# Reading the interface between a minibinder and a ferric uptake regulator

The starting design is a 66-residue minibinder that lays its second strand alongside a strand of the ferric uptake regulation protein from Paracoccus aestuarii, while its helix rests against a target helix. All structures and binding effects here are model predictions, and experiments might show something different.

Target sequence: MTHEIDDIEAQLRAKGVQVTRQRLAIVNVLRLAGDHPTADEILSRAKLEDESISQATVYRTLAALEKVGAVLKNDFDGAGARFELADRAHHDHLIDLDTGEVIEFHSELIESLQAQIAAELGYEIEWHRLELYARKRPGG

Starting design: MIEIEVVVRAPDDGASVEAVMRMRLRPLNGNRRASAKDLERLRALFESFLRALAELIRRLLEEERS

In silico complex, binder last:
């Protein structure tokens, strides 16, 4: 269930974040994002709601949110940081213990089966996390 | 509201996979309370699902790395 913006505002205030109209616009971009936007993408989308929002405001807001753990910052390939709300469930991980590689994956079939199993017993999945740790034994 | 954690491991004659799954579930009917029997049934079904998945992934990794 997606959180309403008023609930998020109250949570941020409880964590000590100073909440302004412009900061809420930035948070709302993250709440509605179906992707992992960069700061520039967040700025472009936030300006649709308030044209006066500056790049500096976006960076300061993201830094404040990261400091209190409300936002996750990812920079996997040096192409620039990407952001998401910390409570968003989305990707599964396969960790190759021999190489240290972490592979993110998403399978609609796996998601559908998990939901169907839960629904059979009258339940809905609120969130899940699936991690696979793989190792190939040496031949000798 | 139910939270489960399931840990399974595929056979390790060659490659091995350990799968860890955590999830939170809520009743579809808001008037229904979660029960210990529901927890045990959910855990068993997801354990079986995860074991099959871990074995599938183990086989795929063994093929790729052979």

Backbone hydrogen bonds join the binder to the target stretch from Gly122 to Arg137. Beside this seam, the binder helix covers target Ile110, Leu113, Ile117 and Leu121. Each design below makes replacements in the baseline, meaning the best binder so far, and is compared with it.

## The paired strands and their surroundings

What does Met23→Leu + Arg24→Ile + Pro27→Tyr do? In the pairing strand, Met23 touches target Ile125 and His128, Arg24 pairs with target Glu126 and Trp127, and Pro27 rests on target Tyr123.

Prediction: This is a far poorer predicted binder, with no reliable placement on the target. Changing closely spaced strand residues may disturb the pairing, but no single replacement can be blamed.

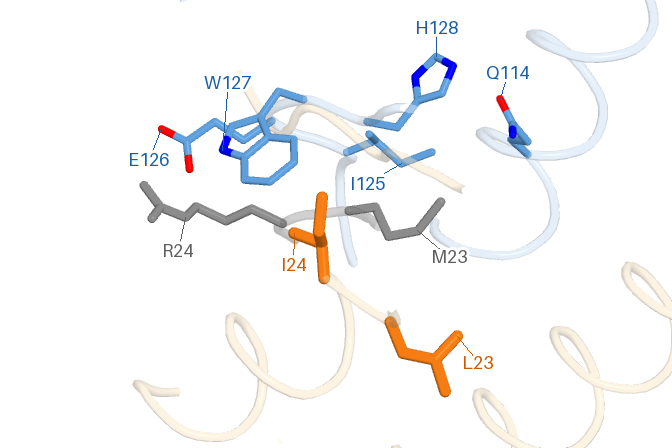
Arg24→Ile and Met23→Leu overlaid on the baseline pose near target Ile125 to His128, with old side chains gray, new ones orange and target residues blue. Throughout, dashed lines are the polar contacts of just the one model drawn; the text counts only contacts that most of the models share.

How does Asp12→Glu + Glu18→Ser + Arg26→Leu fare? Loop residue Asp12 has no steady partner. Glu18 bonds to the backbone of target Tyr133, and Arg26 holds target Glu124 by both backbone bonding and a salt bridge.

Prediction: The modelled interface deteriorates sharply, and the binder's position becomes uncertain. Leucine cannot form the salt bridge, but without a dependable pose the cause stays open.

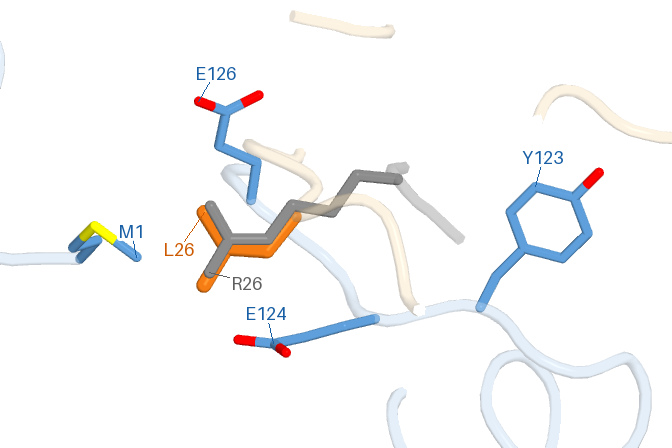
Arg26→Leu overlaid on the baseline pose beside target Tyr123, Glu124 and Glu126.

What follows from Val20→Ile + Arg41→Met + Leu42→Phe? Strand residue Val20 leans on target Tyr133. In the binder helix, Arg41 and Leu42 meet target Leu121, and Leu42 also meets target Tyr123.

Prediction: The result is a poorer predicted binder. The new residues keep those partners and Phe42 reaches target Ala118, which binder Leu25 no longer touches. Binder Phe49 also leaves target Ile117, so the added bulk may displace neighbours.

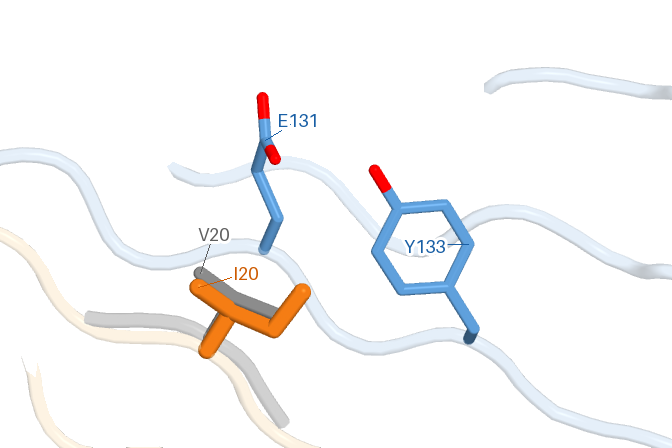
Val20→Ile beside target Glu131 and Tyr133.

What happens with Ala19→Asp + Arg24→Tyr + Leu28→Tyr? Ala19 grazes target Glu131 and Leu132, and Arg24 lies along target Glu126 and Trp127. Just past the strand, Leu28 nestles against target Gly122, Tyr123 and Glu124.

Prediction: No trustworthy pose emerges for this much poorer predicted binder. A charged aspartate near the nonpolar target Leu132 could be costly, though either tyrosine may also contribute.

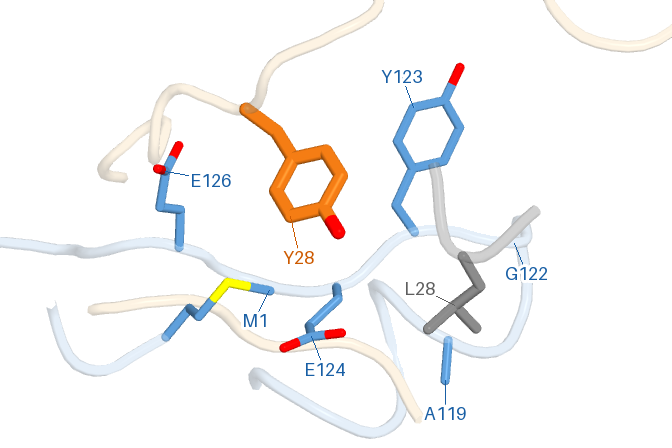
Leu28→Tyr overlaid on the baseline pose near target Gly122, Tyr123 and Glu124.

## Around target Leu121 and Tyr123, and along the seam

Where does Ile2→Val + Asp12→Asn + Leu45→Ile lead? Ile2, in the first strand, touches target Tyr123. Asp12 has no lasting contact, and helix residue Leu45 spans target Ile117 and Leu121.

Prediction: The modelled interface deteriorates. Val2 loses the tyrosine, Asn12 stays unengaged and Ile45 keeps only target Ile117. Shorter or differently branched side chains probably cover this hydrophobic patch less well.

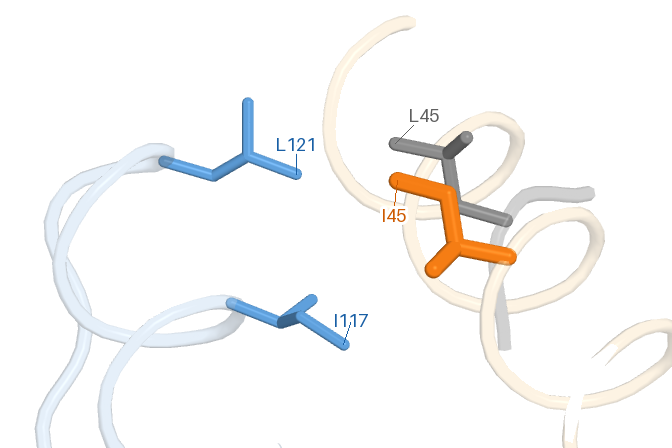
Leu45→Ile with target Ile117 and Leu121.

What comes of Ile2→Leu + Arg32→Glu + Arg41→Gly + Leu50→Phe? Ile2 meets target Tyr123, and loop residue Arg32 bonds to the backbone of target Leu121. In the helix, Arg41 rests on that same leucine and Leu50 skims target Leu130.

Prediction: This design is a poorer predicted binder. Leu2 retains the tyrosine, but the other new residues have no steady target contact. Loosening the hold on target Leu121 may matter, and glycine tends to destabilize helices.

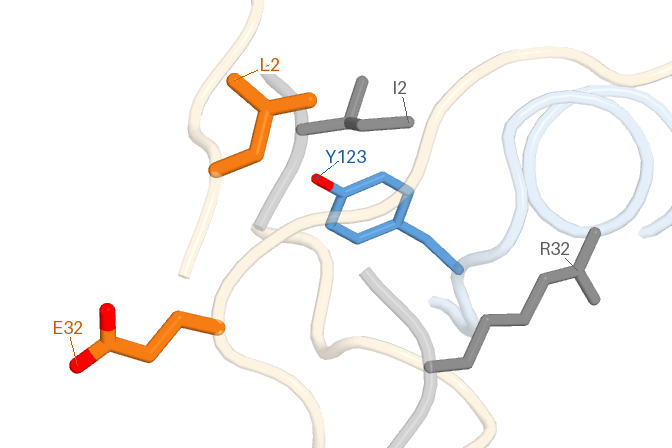
Ile2→Leu and Arg32→Glu near target Tyr123, with the old binder overlaid on the new pose.

How does the interface respond to Asp12→Thr + Glu18→Arg + Arg43→Ala + Arg65→Asn? Asp12 and helix residue Arg43 lack steady partners, while Glu18 pairs with target Tyr133. At the helix end, Arg65 forms a salt bridge with target Asp96 and touches target Lys136.

Prediction: It deteriorates in the model. Arg18 gains a salt bridge to target Asp77 and Thr12 brushes target Arg137, but Asn65 gives up the old bridge and binder Asp38 loses target Tyr123. The losses may outweigh the gains.

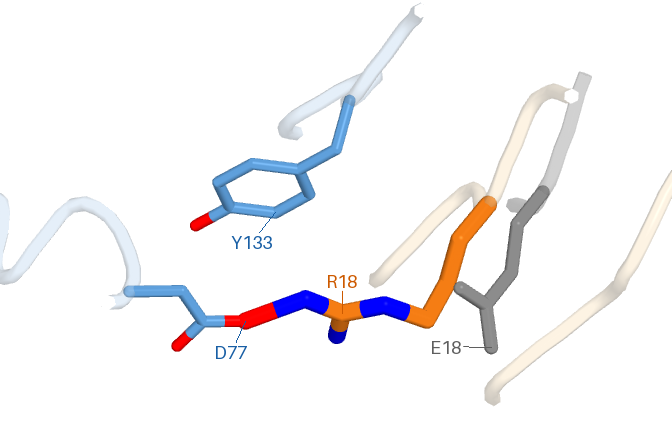
Glu18→Arg with target Asp77 and Tyr133.

What is the effect of Arg26→Ser + Arg41→Trp + Glu62→Met? Arg26 pairs its charge with target Glu124, Arg41 contacts target Leu121, and helix residue Glu62 just reaches target Lys136.

Prediction: Modelled binding is about unchanged, and the baseline stays. Ser26 keeps the backbone bond and trades the salt bridge for a hydrogen bond to target Glu126. Trp41 still meets the leucine, while Met62 is unengaged. The bridge therefore seems dispensable in this combination.

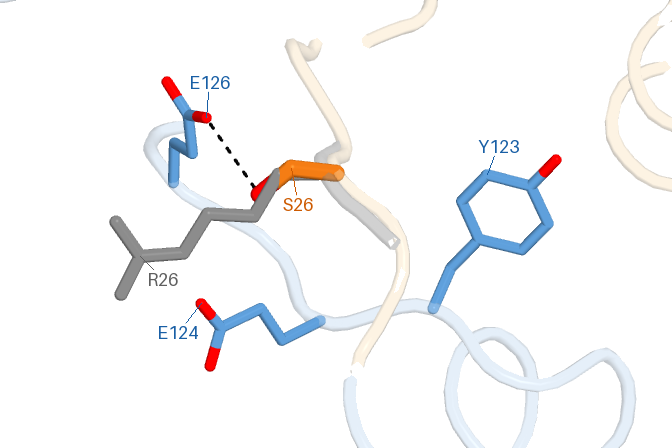
Arg26→Ser near target Glu124 and Glu126, with the old binder overlaid on the new pose.

What about Glu18→Ser + Arg26→Ile + Leu28→Tyr + Leu61→Phe? Glu18, Arg26 and Leu28 bond to the backbone of target Tyr133, Glu124 and Gly122 respectively, and helix residue Leu61 touches target Leu94.

Prediction: The design is a far poorer predicted binder and cannot be placed with confidence. Glu18→Ser and Leu28→Tyr each appear in an earlier design with the same fate, which makes them suspects, though neither is tested alone.

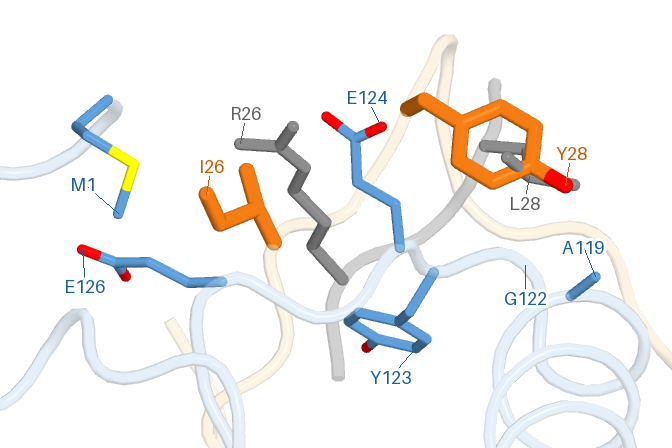
Leu28→Tyr and Arg26→Ile near target Gly122, Tyr123 and Glu124.

How does Asp12→Gln + Val17→Ala + Arg24→Ile + Asp38→Ile compare? Asp12 is unengaged, strand residue Val17 covers target Leu132 and Ala134, and Arg24 pairs with target Glu126 and Trp127. Helix residue Asp38 hydrogen-bonds to target Tyr123.

Prediction: The modelled interface deteriorates. Ile24 preserves the arginine's contacts and Gln12 finds none. Ala17 makes only faint contact, and Ile38 touches the tyrosine without a hydrogen bond. Either loss could contribute.

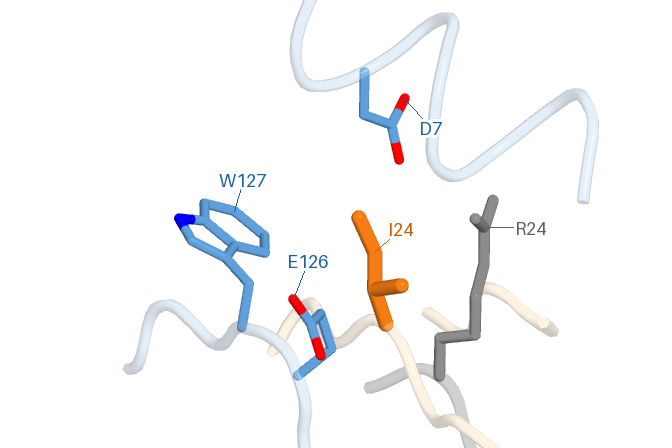
Arg24→Ile beside target Glu126 and Trp127.

## Between the target's helix and strand

What results from Met21→Leu + Phe49→Trp + Leu53→Val? Strand residue Met21 only grazes target Gln114, Arg129 and Leu130. From the helix, Phe49 covers target Leu113, Gln114 and Ile117, and Leu53 meets target Ile110.

Prediction: This is a better predicted binder, and all three replacements enter the baseline. Leu21 settles against target Gln114, His128 and Leu130. Trp49 loses target Ile117 but hydrogen-bonds to target Gln114, and Val53 spans target Ile110 and Leu132. Together they probably fit this partly polar groove better, with tryptophan offering a ring NH that phenylalanine lacks.

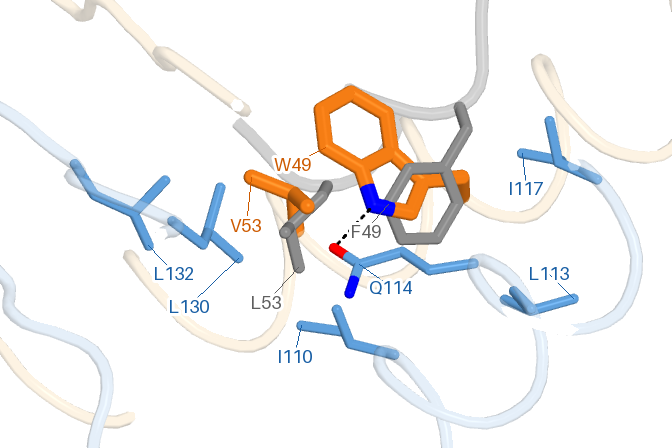
Phe49→Trp and Leu53→Val among target Ile110, Leu113, Gln114 and Leu132.

## The sheet face and the end near target Arg137

What does Asp12→Thr + Gly14→Lys + Ser16→Ala + Ile57→Ala bring? In the loop, Asp12 has no steady partner and Gly14 now only brushes target Arg137. Ser16 pairs with target Arg135, and helix residue Ile57 touches target Leu132.

Prediction: The modelled interface improves, making this design the baseline. Lys14 bonds backbone to backbone with target Arg137, while Ala16 keeps its pairing and also rests against that arginine. Thr12 and Ala57 make only light contact. A firmer end to the seam may explain the gain.

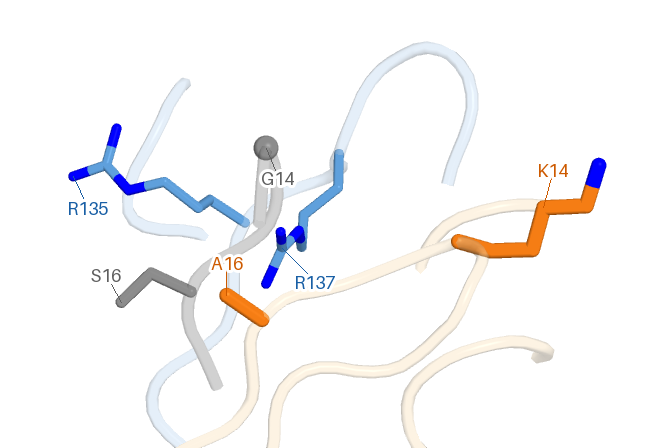
Ser16→Ala and Gly14→Lys with target Arg135 and Arg137.

How does Arg22→Glu + Leu61→Ile + Glu64→Ala turn out? Arg22 pairs with the like-charged target Arg129. Leu61 now contacts target Asp96, Arg135 and Lys136. Near the helix end, Glu64 hydrogen-bonds to target Thr99 and lies against target Ile103 and the similarly acidic Asp96 and Glu101.

Prediction: A poorer predicted binder results. Glu22 keeps the backbone bond, but Ile61 meets only target Ala134 and Ala64 scarcely reaches target Ile103. Relieving charge repulsion apparently does not repay the contact lost at the helix end.

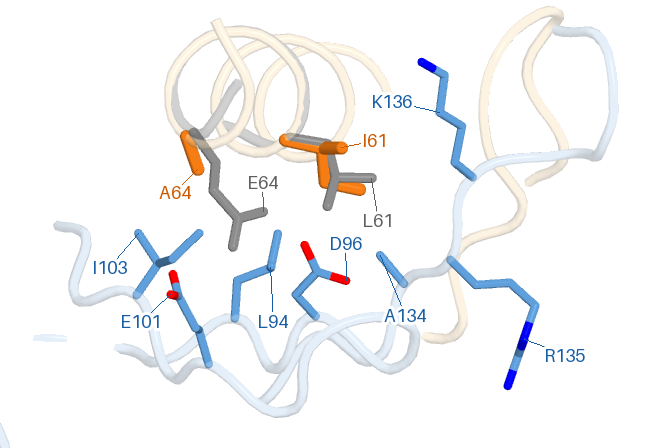
Leu61→Ile and Glu64→Ala near target Asp96, Glu101, Ile103 and Ala134.

What changes with Ala19→Leu + Val20→Gln + Glu64→Pro? Ala19 lightly touches target Leu130 to Leu132, and Val20 pairs with target Glu131 while leaning on target Tyr133. Glu64 sits against target Asp96, Thr99, Glu101 and Ile103.

Prediction: The modelled interface deteriorates greatly. Leu19 gains packing against target Leu130 and Leu132, and Gln20 keeps the valine's partners. However, Pro64 loses steady contact, and binder Arg24 loses a salt bridge to target Glu126. Proline lacks a backbone NH and may distort the helix end.

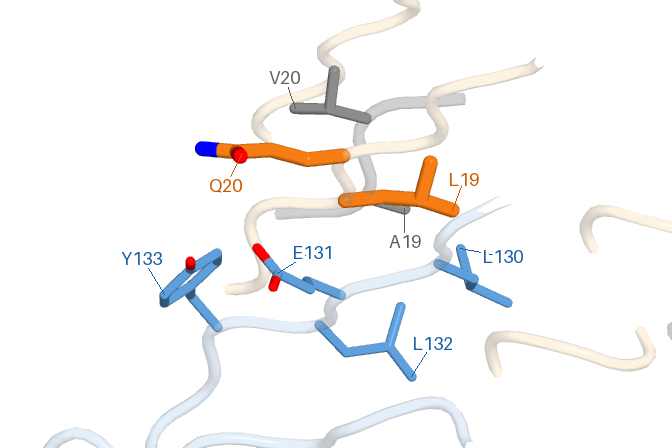
Val20→Gln and Ala19→Leu along target Leu130 to Tyr133.

What is expected of Ala10→Ile + Ala15→Val + Glu18→Ile? Ala10, in the first strand, has no steady target contact. Ala15 skims target Arg135 to Arg137, and Glu18 pairs with target Tyr133.

Prediction: The design is a better predicted binder and becomes the baseline. Contacts at the replaced positions stay the same, while binder Val17 regains target Leu132. The contacts explain little, but beta-branched residues favor strands and may steady the binder's sheet.

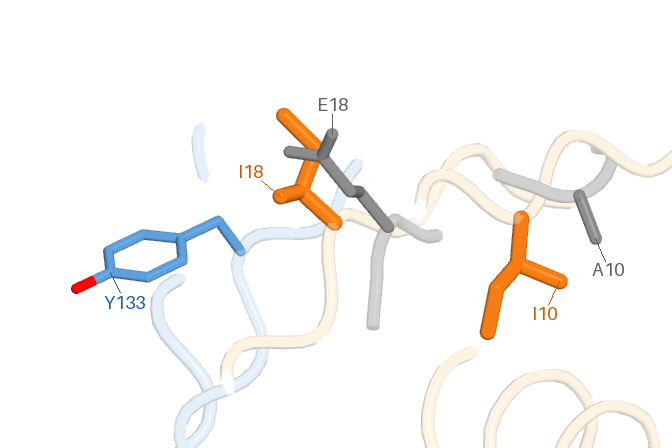
Glu18→Ile and Ala10→Ile with target Tyr133.

Where does Leu42→Ala + Leu60→Ile + Glu64→His + Arg65→Asn leave the helix? Leu42 now touches target Ile117 and Leu121, and Leu60 covers target Leu94, Ile103 and Phe105. Glu64 bonds to target Thr99 amid acidic neighbours, and Arg65 bridges to target Asp96.

Prediction: The modelled interface holds roughly level, so the baseline is kept. Ile60 retains the leucine's partners and His64 hydrogen-bonds to target Glu101, while Ala42 keeps only target Leu121 and Asn65 loses the bridge. Gains and losses may cancel.

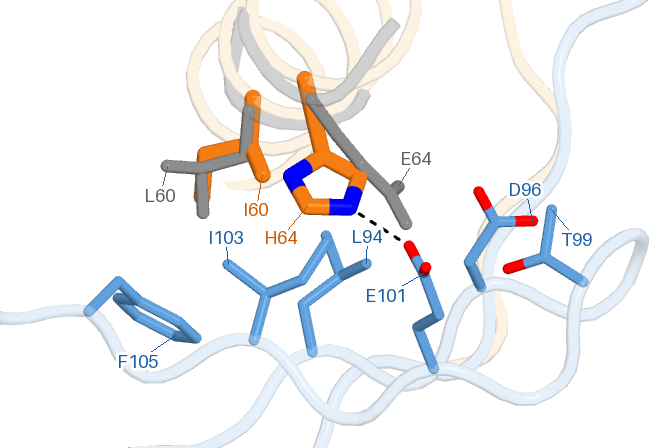
Glu64→His and Leu60→Ile near target Leu94, Glu101, Ile103 and Phe105.

What happens under Arg24→Met + Leu56→Lys + Leu60→Ile? Arg24 pairs with target Glu126 and Trp127. Helix residue Leu56 rests on target Phe105 and Ile110, and Leu60 on target Leu94, Ile103 and Phe105.

Prediction: This is a far poorer predicted binder. Met24 keeps its partners, but Lys56 and Ile60 each retain only target Phe105. Since Ile60 keeps its contacts in the previous design, the likelier cause is lysine's charge on a hydrophobic patch, although Met24 may contribute.

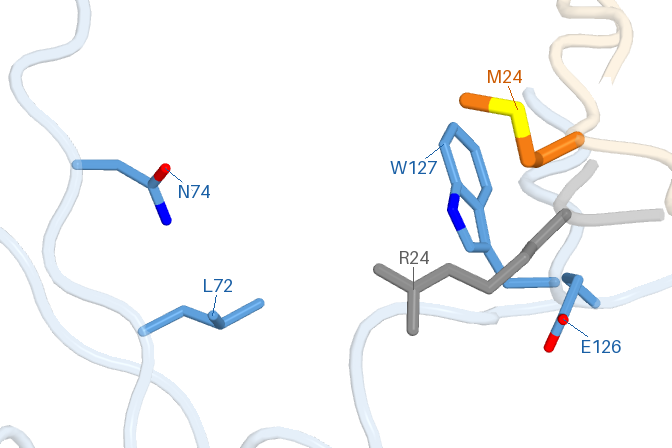
Arg24→Met beside target Glu126 and Trp127.

## The whole interface

The best design combines Met21→Leu + Phe49→Trp + Leu53→Val, then Asp12→Thr + Gly14→Lys + Ser16→Ala + Ile57→Ala, then Ala10→Ile + Ala15→Val + Glu18→Ile. It is a far better predicted binder than the start, with a confidently modelled interface.

Final design: MIEIEVVVRIPTDKVAVIAVLRMRLRPLNGNRRASAKDLERLRALFESWLRAVAELARRLLEEERS

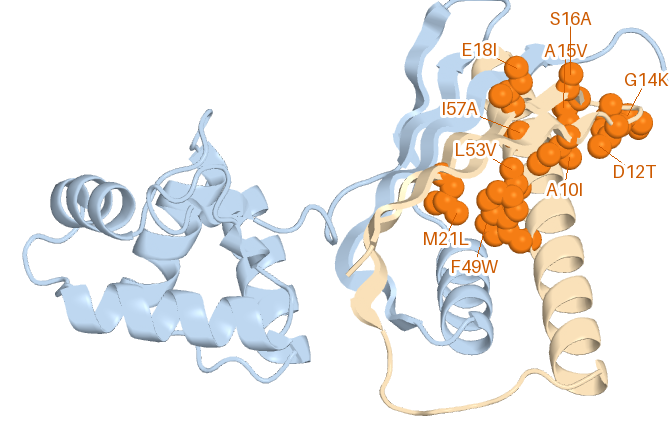
The final complex, with the target pale blue, the binder pale orange and side chains that differ from the start as orange spheres.

The predictions favor a long backbone seam from binder position 14 to 28, running along target Arg137 back to Gly122. Nonpolar side chains support it at binder Val17, Val20, Leu21, Met23, Leu25 and Leu28, with small Ala16 and strand-favoring Val15 and Ile18 near one end.

On the binder helix, they favor Trp49, an aromatic hydrogen-bond donor to target Gln114, beside compact Val53. Leucines at binder positions 42, 45, 56 and 60 cover the hydrophobic surface from target Leu121 across to Leu94. Binder position 64 suits a polar side chain long enough to reach target Thr99 or Glu101.

The predictions disfavor designs with charge at binder position 19 or 56, glycine or proline in the helix, tyrosine at 28, or shortened side chains at 2 and 17. Every design that replaces binder Arg24 also fares worse. Because replacements always come in groups, these preferences describe combinations more firmly than individual residues.